# Reading a nanobody interface on a Nocardia YciI family protein

Our target is a YciI family protein from Nocardia, possibly a single domain of it: MAYFVLKFVPHRPDFPADLSAAESSVMNEHFAYWQKCLQDRIAVVYGPVGDPGGVWGLAVVEVGTLADAHALRDRDPVVVGDLGVTEVYPMLNALVR

Our starting binder is a nanobody of 119 residues: EVQLVESGGGVVQPGGSLRLSCAASGSIGFVYQMAWYRQAPGKQRELVALIRVGDVTKSADSVKGRFTISRVNAKDTVYLQMNSLRPEDTALYYCYMLSFINALPFHYWGQGTLVTVSS

Modelled complex:
Amino acid sequence: MAYFVLKFVPHRPDFPADLSAAESSVMNEHFAYWQKCLQDRIAVVYGPVGDPGGVWGLAVVEVGTLADAHALRDRDPVVVGDLGVTEVYPMLNALVR
Amino acid sequence: EVQLVESGGGVVQPGGSLRLSCAASGSIGFVYQMAWYRQAPGKQRELVALIRVGDVTKSADSVKGRFTISRVNAKDTVYLQMNSLRPEDTALYYCYMLSFINALPFHYWGQGTLVTVSS
């Protein structure tokens, strides 16, 4: 098992201040998706990051391979719905509680 | 219940100044951004200025050098200092807040305060 960072970068710098109704629905599915990942102990931590340059999403996951992390990215409702791009990075070391 | 209360609008001559304020109250969560928007008759609502965490600000090109957004430490109040006012600044000015509670975003709008710049 290894740890990976998933960084969701929205397409627009004013996201989520400018969400449409359709995008709000995708965001609700997205929150439910990561809540499930937390419950299943796939995700270690998930949440929006208050970057002054624009909000982005962070997930840290524990999975077997990079391919498993890519699969988690590809199933995320915000990726499926094209609200942004999720970058995936292996953690070179991880200290967890 | 979250409320945004704007004040400071009024009638002013060209070249004059006004200071708008917006006070947020209620269970507002983590405030990421507050902003001022305006809408003139027959026009789309537009961003005037915003302030984010860390006191990072942005302003529309049309108001740069004339308008300044600010906030008071440890308060949920923002100000818009409006200097060198022009007739094209005439609009209804709205306060906006984006906050987060348990990773969920919440958007709030004030009712607006009218600014009229005329001779």

Numbering is sequential along each chain, with no antibody scheme. All the structures and binding effects we discuss come from computer prediction, and none from a laboratory test.

The site consists of two target loops, P16 to L19 and G50 to V55, with strand residue P48 and helix residue F31. The binder's Y32, in CDR1, and R52, V53 and V56, in CDR2, meet the G50 loop. CDR3 covers the target's P16, A17, P48, V55 and F31.

A script picks the mutations, and we compare each variant with its parent, the best design so far.

## Y32K/R52G

With Y32K/R52G, the predicted association with the target deteriorates sharply. In the parent, Y32 rests against the target's G50, D51 and V55 and hydrogen-bonds to that loop's backbone. R52 lies on target P52, bonds to the backbone of P13 and P52, and forms a salt bridge with D14. The variant has no reliable placement, and we cannot say which loss matters more.

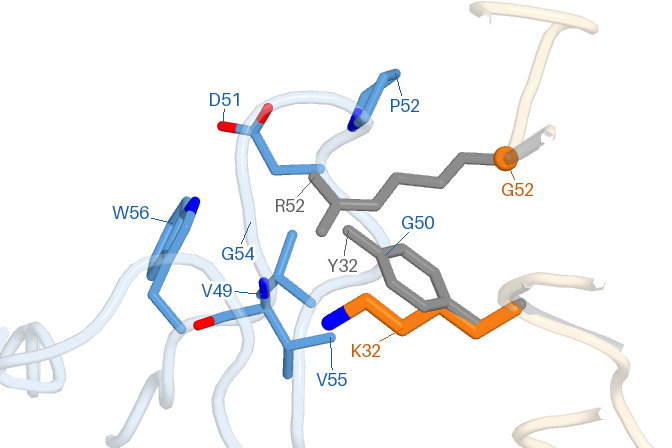
Y32K/R52G laid onto the parent's pose by target G50, D51, P52 and V55, with old side chains gray, new ones orange and target residues blue. Each close-up shows one of several predicted models, with close polar atoms joined by dashes; the discussion ignores those that don't recur across predictions.

## Y32L/A103S

For this binder, Y32L/A103S is predicted to hinder binding severely. Leucine keeps some of Y32's hydrophobic bulk but has no hydroxyl to offer the target backbone. Serine puts a polar group where A103, in CDR3, touches target P48. Either could contribute, and no dependable pose emerges to tell us.

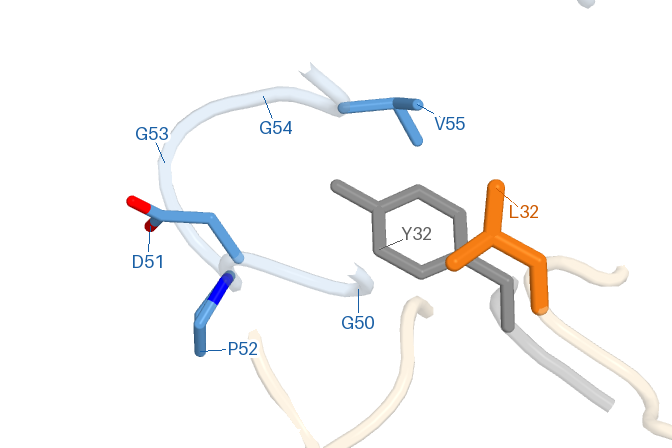
Y32L beside the target loop from G50 to V55.

## I101R/H107N

The binder bearing I101R/H107N is predicted to engage the target more tightly than the parent does. Position 101, in CDR3, has no consistent contact as either residue. H107 leans on target A17 and hydrogen-bonds to the backbone of P16; N107 does both and also bonds to the backbone of D18. An amide can both donate and accept hydrogen bonds, which may suit this loop, though the two mutations are not tested apart. The gain comes despite R52 losing its salt bridge to target D14. This variant becomes the parent.

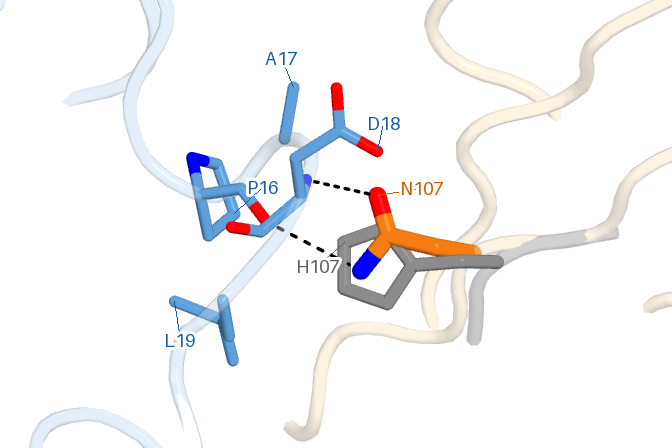
H107N with target P16, A17, D18 and L19.

## V56Y/L98I/F100L

Once V56Y/L98I/F100L is in the sequence, expected affinity is much lower. In the parent, V56 touches target P52, L98 touches P16, and F100 spans P16, P48 and V55. Leucine may be too small to replace that ring, or tyrosine too large at 56. With no trustworthy pose, both remain guesses.

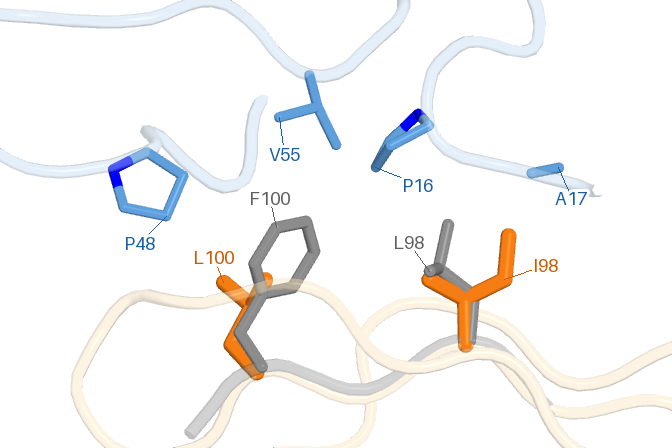
F100L and L98I laid onto the parent's pose, near target P16, A17, P48 and V55.

## Y32L/V53I

Next comes Y32L/V53I, a large predicted regression from the parent. V53I adds just one carbon beside target P52, while Y32L again removes the ring and hydroxyl that meet the G50 loop. The binder cannot be placed with confidence. Seeing this with two different partner mutations makes Y32L the likelier cause.

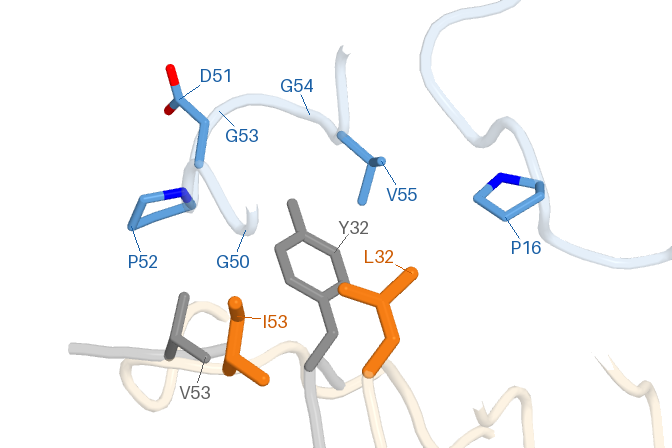
Y32L/V53I near target P16 and the G50 to V55 loop.

## Y96I/P105R/N107T

In the Y96I/P105R/N107T variant, predicted recognition of the target is far poorer. All three positions lie in CDR3. I96 gives up the tyrosine's contact with target A17, and T107 keeps none of the asparagine's hold on that loop. P105 sits against target P16 and M27, whereas arginine reaches P16 and L19. Losing proline's rigidity may also unsettle CDR3.

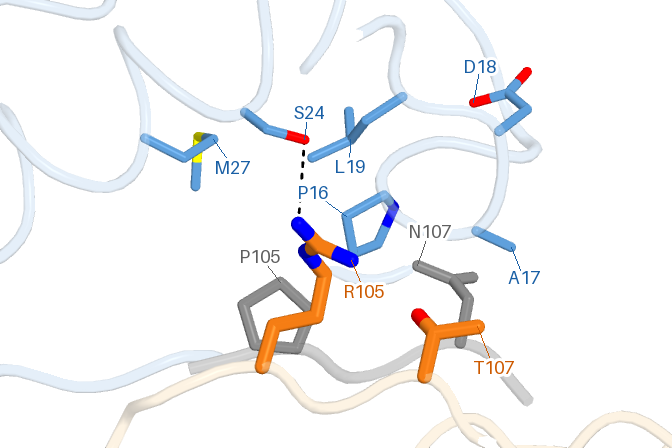
P105R and N107T with target P16 to L19, S24 and M27.

## Y96S/N107T

With Y96S/N107T, the modelled association seems to hold. S96 loses contact with target A17, and T107 trades the backbone bonds to P16 and D18 for one to A17. So the tyrosine looks dispensable, and threonine can serve at 107. By inference, P105R becomes the main suspect in the previous variant, although position 96 differs too. We keep the parent.

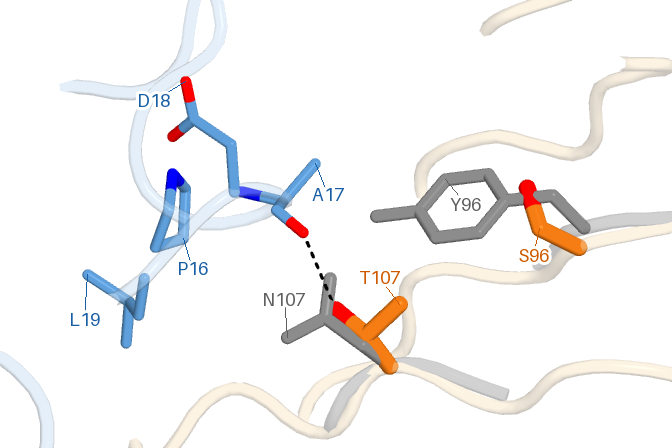
N107T and Y96S beside target P16 to L19.

## R52Q/P105V

R52Q/P105V hinders binding in the prediction. Glutamine only grazes target P52, where arginine both packs and bonds to the backbone. V105 keeps target P16 but loses M27. Elsewhere, Y32 gains a backbone bond to target V55, but V56 leaves P52 and N107 lets go of P16 and A17. The grip seems to loosen on both loops.

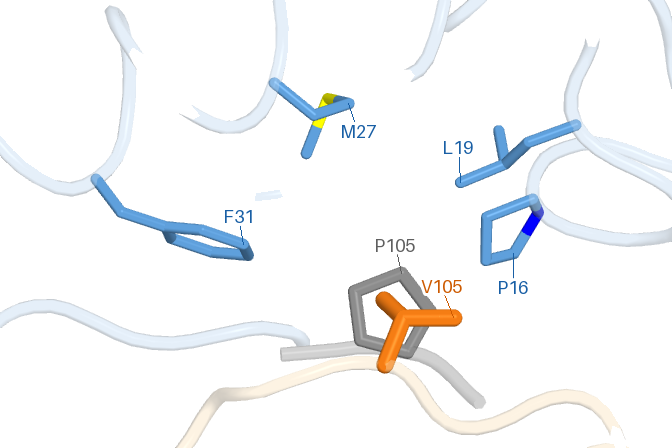
P105V with target P16, L19, M27 and F31.

## Y32S/Y96L

The binder bearing Y32S/Y96L is expected to engage the target far less tightly than the parent does, and it finds no convincing pose. Y96, which touches target A17, has already been replaced without apparent cost, so suspicion falls on Y32S. Serine has a hydroxyl, but is probably too short to reach the target's D51 and G54 backbone or cover V55.

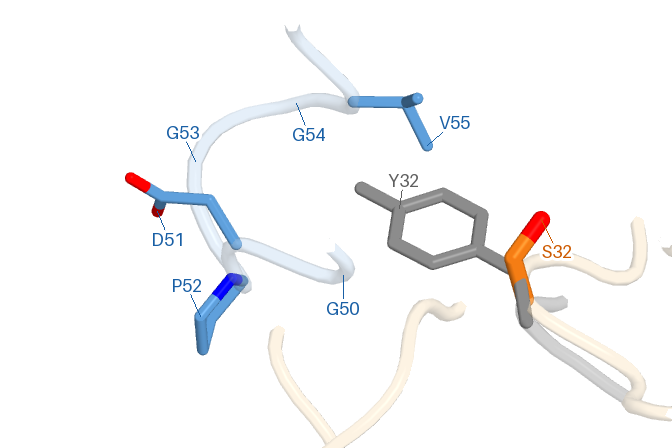
Y32S facing target G50 to V55.

## R52Y/P105M

With R52Y/P105M in the sequence, predicted affinity is much lower. Tyrosine replaces the flexible arginine that bonds to target P52, and methionine replaces the compact proline against P16 and M27. The placement is too uncertain to reveal new contacts. This pair of positions has now fared poorly twice, but we cannot divide the cost between them.

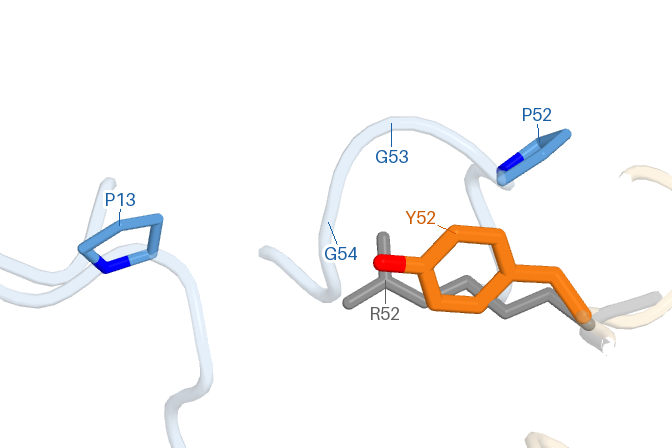
R52Y laid onto the parent's pose, near target P13, P52, G53 and G54.

## F30V/D55N/K58R

Now take F30V/D55N/K58R, a predicted improvement on the parent. Binder position 30, in CDR1, and positions 55 and 58, in CDR2, make no stable target contact before or after. The visible change is that binder V53 now also touches target G50. An indirect effect on loop shape or charge is possible, but the contacts do not really explain the gain. We carry all three mutations forward in the new parent.

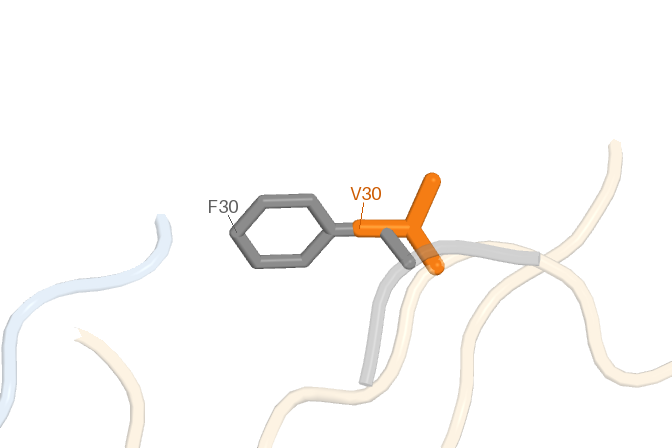
F30V, with no target residue close enough to be drawn.

## L98I/N102D

In the L98I/N102D variant, predicted recognition stays about the same. I98 keeps leucine's contact with target P16 and adds A17. D102, in CDR3, lies against target F31 as the asparagine does. Y96 and N107 gain backbone bonds to target D18 and L19, respectively, so extra contacts need not mean a better design. The parent stays.

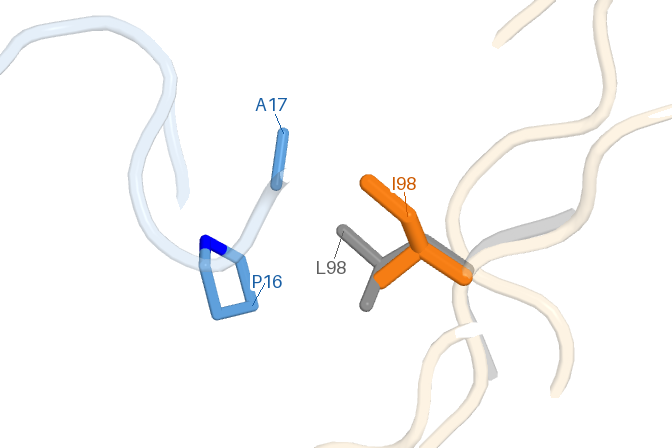
L98I beside target P16 and A17.

## R52T/Y96K/L98T

With R52T/Y96K/L98T, the computed association deteriorates. T52 still touches target P52 but lacks arginine's backbone bond, and T98 still touches P16 with a smaller, more polar side chain. K96 forms a salt bridge with target D18, which the tyrosine only brushes, while Y32 loses its packing against D51. The new charge pair apparently cannot offset the other changes.

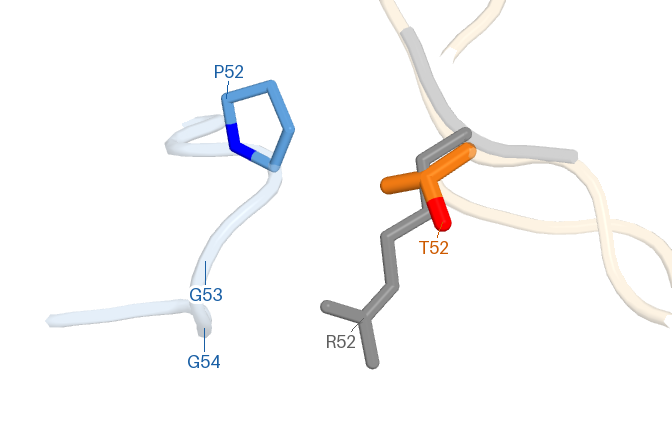
R52T with target P52, G53 and G54.

## F100L/N102F

For this binder, F100L/N102F is predicted to hinder binding greatly. Here we can see what leucine does at 100: it keeps target P48 but loses P16 and V55. F102 touches target F31, as the asparagine already does. The likely lesson is that F100's broad ring joins the two target loops, and an aromatic at 102 does not compensate.

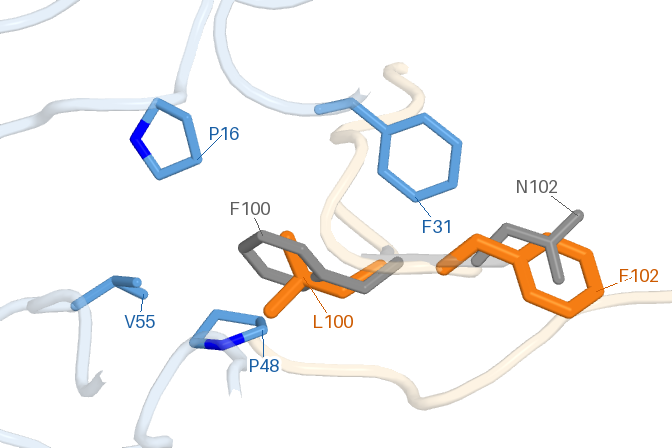
F100L/N102F among target P16, F31, P48 and V55.

## Y32K/R52Y/L98W

The binder bearing Y32K/R52Y/L98W is modelled to engage the target much less tightly than the parent does. It replaces the tyrosine and arginine that bond to the backbone of the target's G50 loop, and puts a large indole where L98 meets P16. No credible pose results, and any of the three could be responsible.

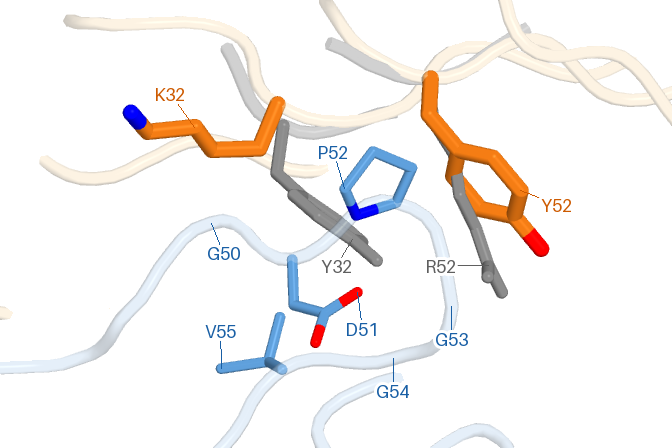
R52Y and Y32K laid onto the parent's pose along target G50 to V55.

## L98F/N102D

Once L98F/N102D is in place, expected affinity is far lower. This differs from the neutral L98I/N102D only at 98, so the drop belongs to phenylalanine in place of isoleucine. F98 touches target P16 and A17, just as I98 does. However, D102 now scarcely reaches target F31 and A103 loses its contact with target Y46, although R52 regains the D14 salt bridge. The larger ring may be pushing CDR3 out of position.

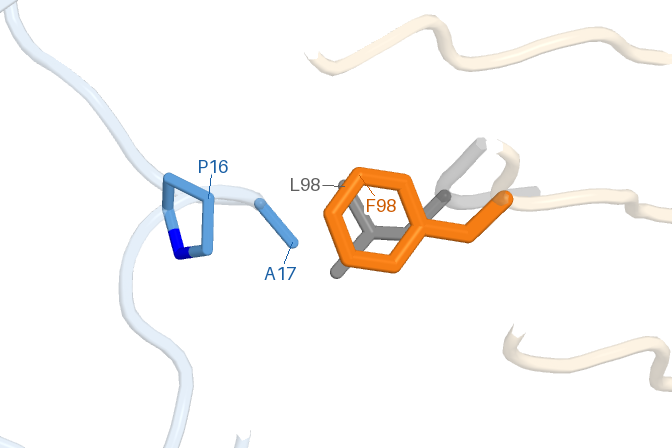
L98F against target P16 and A17.

## Y32Q/N107R

Our next variant, Y32Q/N107R, is a steep predicted regression from the parent. Q32 keeps target G50, V55 and the backbone bond to D51, but loses the packing on D51 and the bond to G54. R107 exchanges the bonds to target P16 and D18 for bonds to L19 and S24. R52 and R58 both gain salt bridges to target D14, and Y96 bonds to the A17 backbone. These additions apparently cannot replace the original fit.

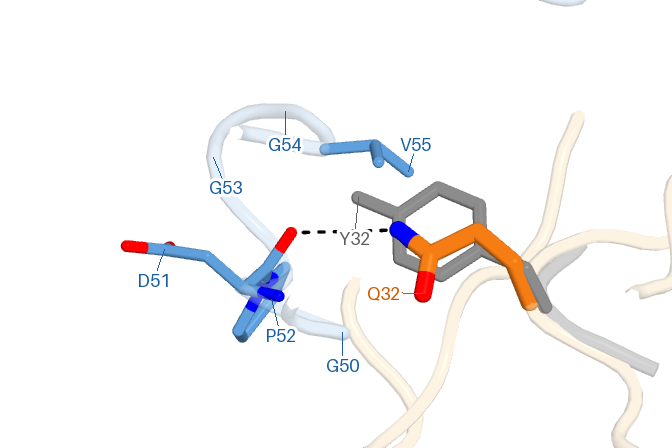
Y32Q beside target G50 to V55.

## F100M/N102M

In the F100M/N102M variant, modelled recognition is much poorer. Like leucine, methionine at 100 keeps only target P48, losing P16 and V55. M102 makes only glancing contact with target F31. L98 picks up target A17 and A103 picks up F31, but the repeated pattern suggests that hydrophobicity at 100 is insufficient without the ring's shape.

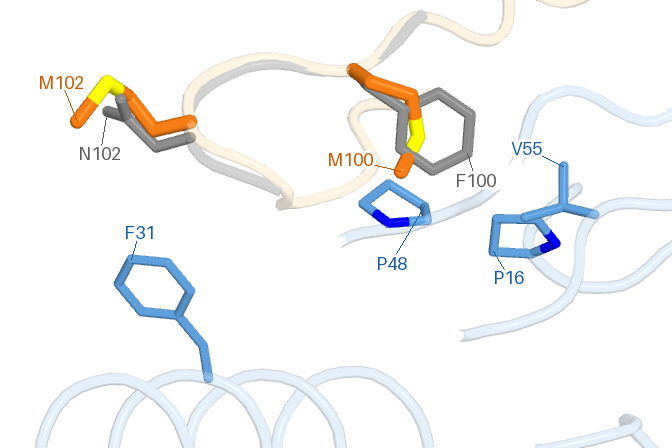
F100M/N102M with target P16, F31, P48 and V55.

## Y32K/F100V

With Y32K/F100V, the predicted association deteriorates badly, and the binder has no well-defined placement. In the parent, both aromatic rings touch target V55, with Y32 extending to G50 and D51 and F100 to P16 and P48. A charged chain and a small branched one probably cannot cover that surface.

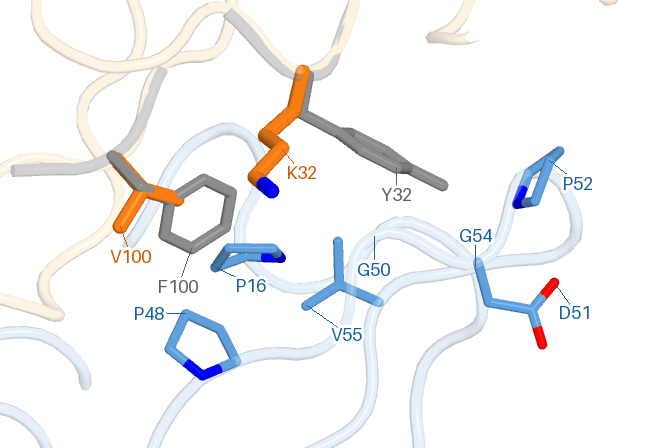
Y32K/F100V laid onto the parent's pose, near target P16, P48, D51 and V55.

## What this target wants

The best design overall carries F30V/D55N/K58R/I101R/H107N: EVQLVESGGGVVQPGGSLRLSCAASGSIGVVYQMAWYRQAPGKQRELVALIRVGNVTRSADSVKGRFTISRVNAKDTVYLQMNSLRPEDTALYYCYMLSFRNALPFNYWGQGTLVTVSS

It is predicted to bind far better than the starting nanobody, with moderate confidence in the modelled interface.

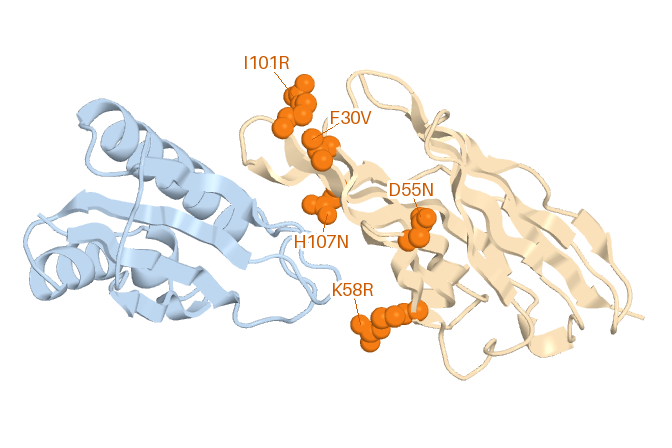
The whole final complex, with the target pale blue, the binder pale orange and side chains that differ from the start as orange spheres.

The predictions favor two aromatic anchors on the binder. Y32 offers a ring and hydrogen bonding to the target's G50 loop, and F100 spans target P16, P48 and V55. Every variant replacing either fares far worse, though always with other mutations present.

Around them, the predictions favor arginine at 52 to hold target P52 and its backbone, flanked by V53 and V56. They favor leucine or isoleucine at 98 against target P16, and proline at 105 against P16 and M27. At 107, a small polar side chain suits the backbone of the P16 loop: asparagine in the best design, with threonine tolerated alongside Y96S. Binder N102 and L104 meet target F31 and A103 meets Y46, while position 96 looks permissive.

The predictions argue against non-aromatic replacements at 32 and 100, against aromatic bulk at 98, and against giving up close packing and backbone hydrogen bonds for salt bridges to target D14 or D18.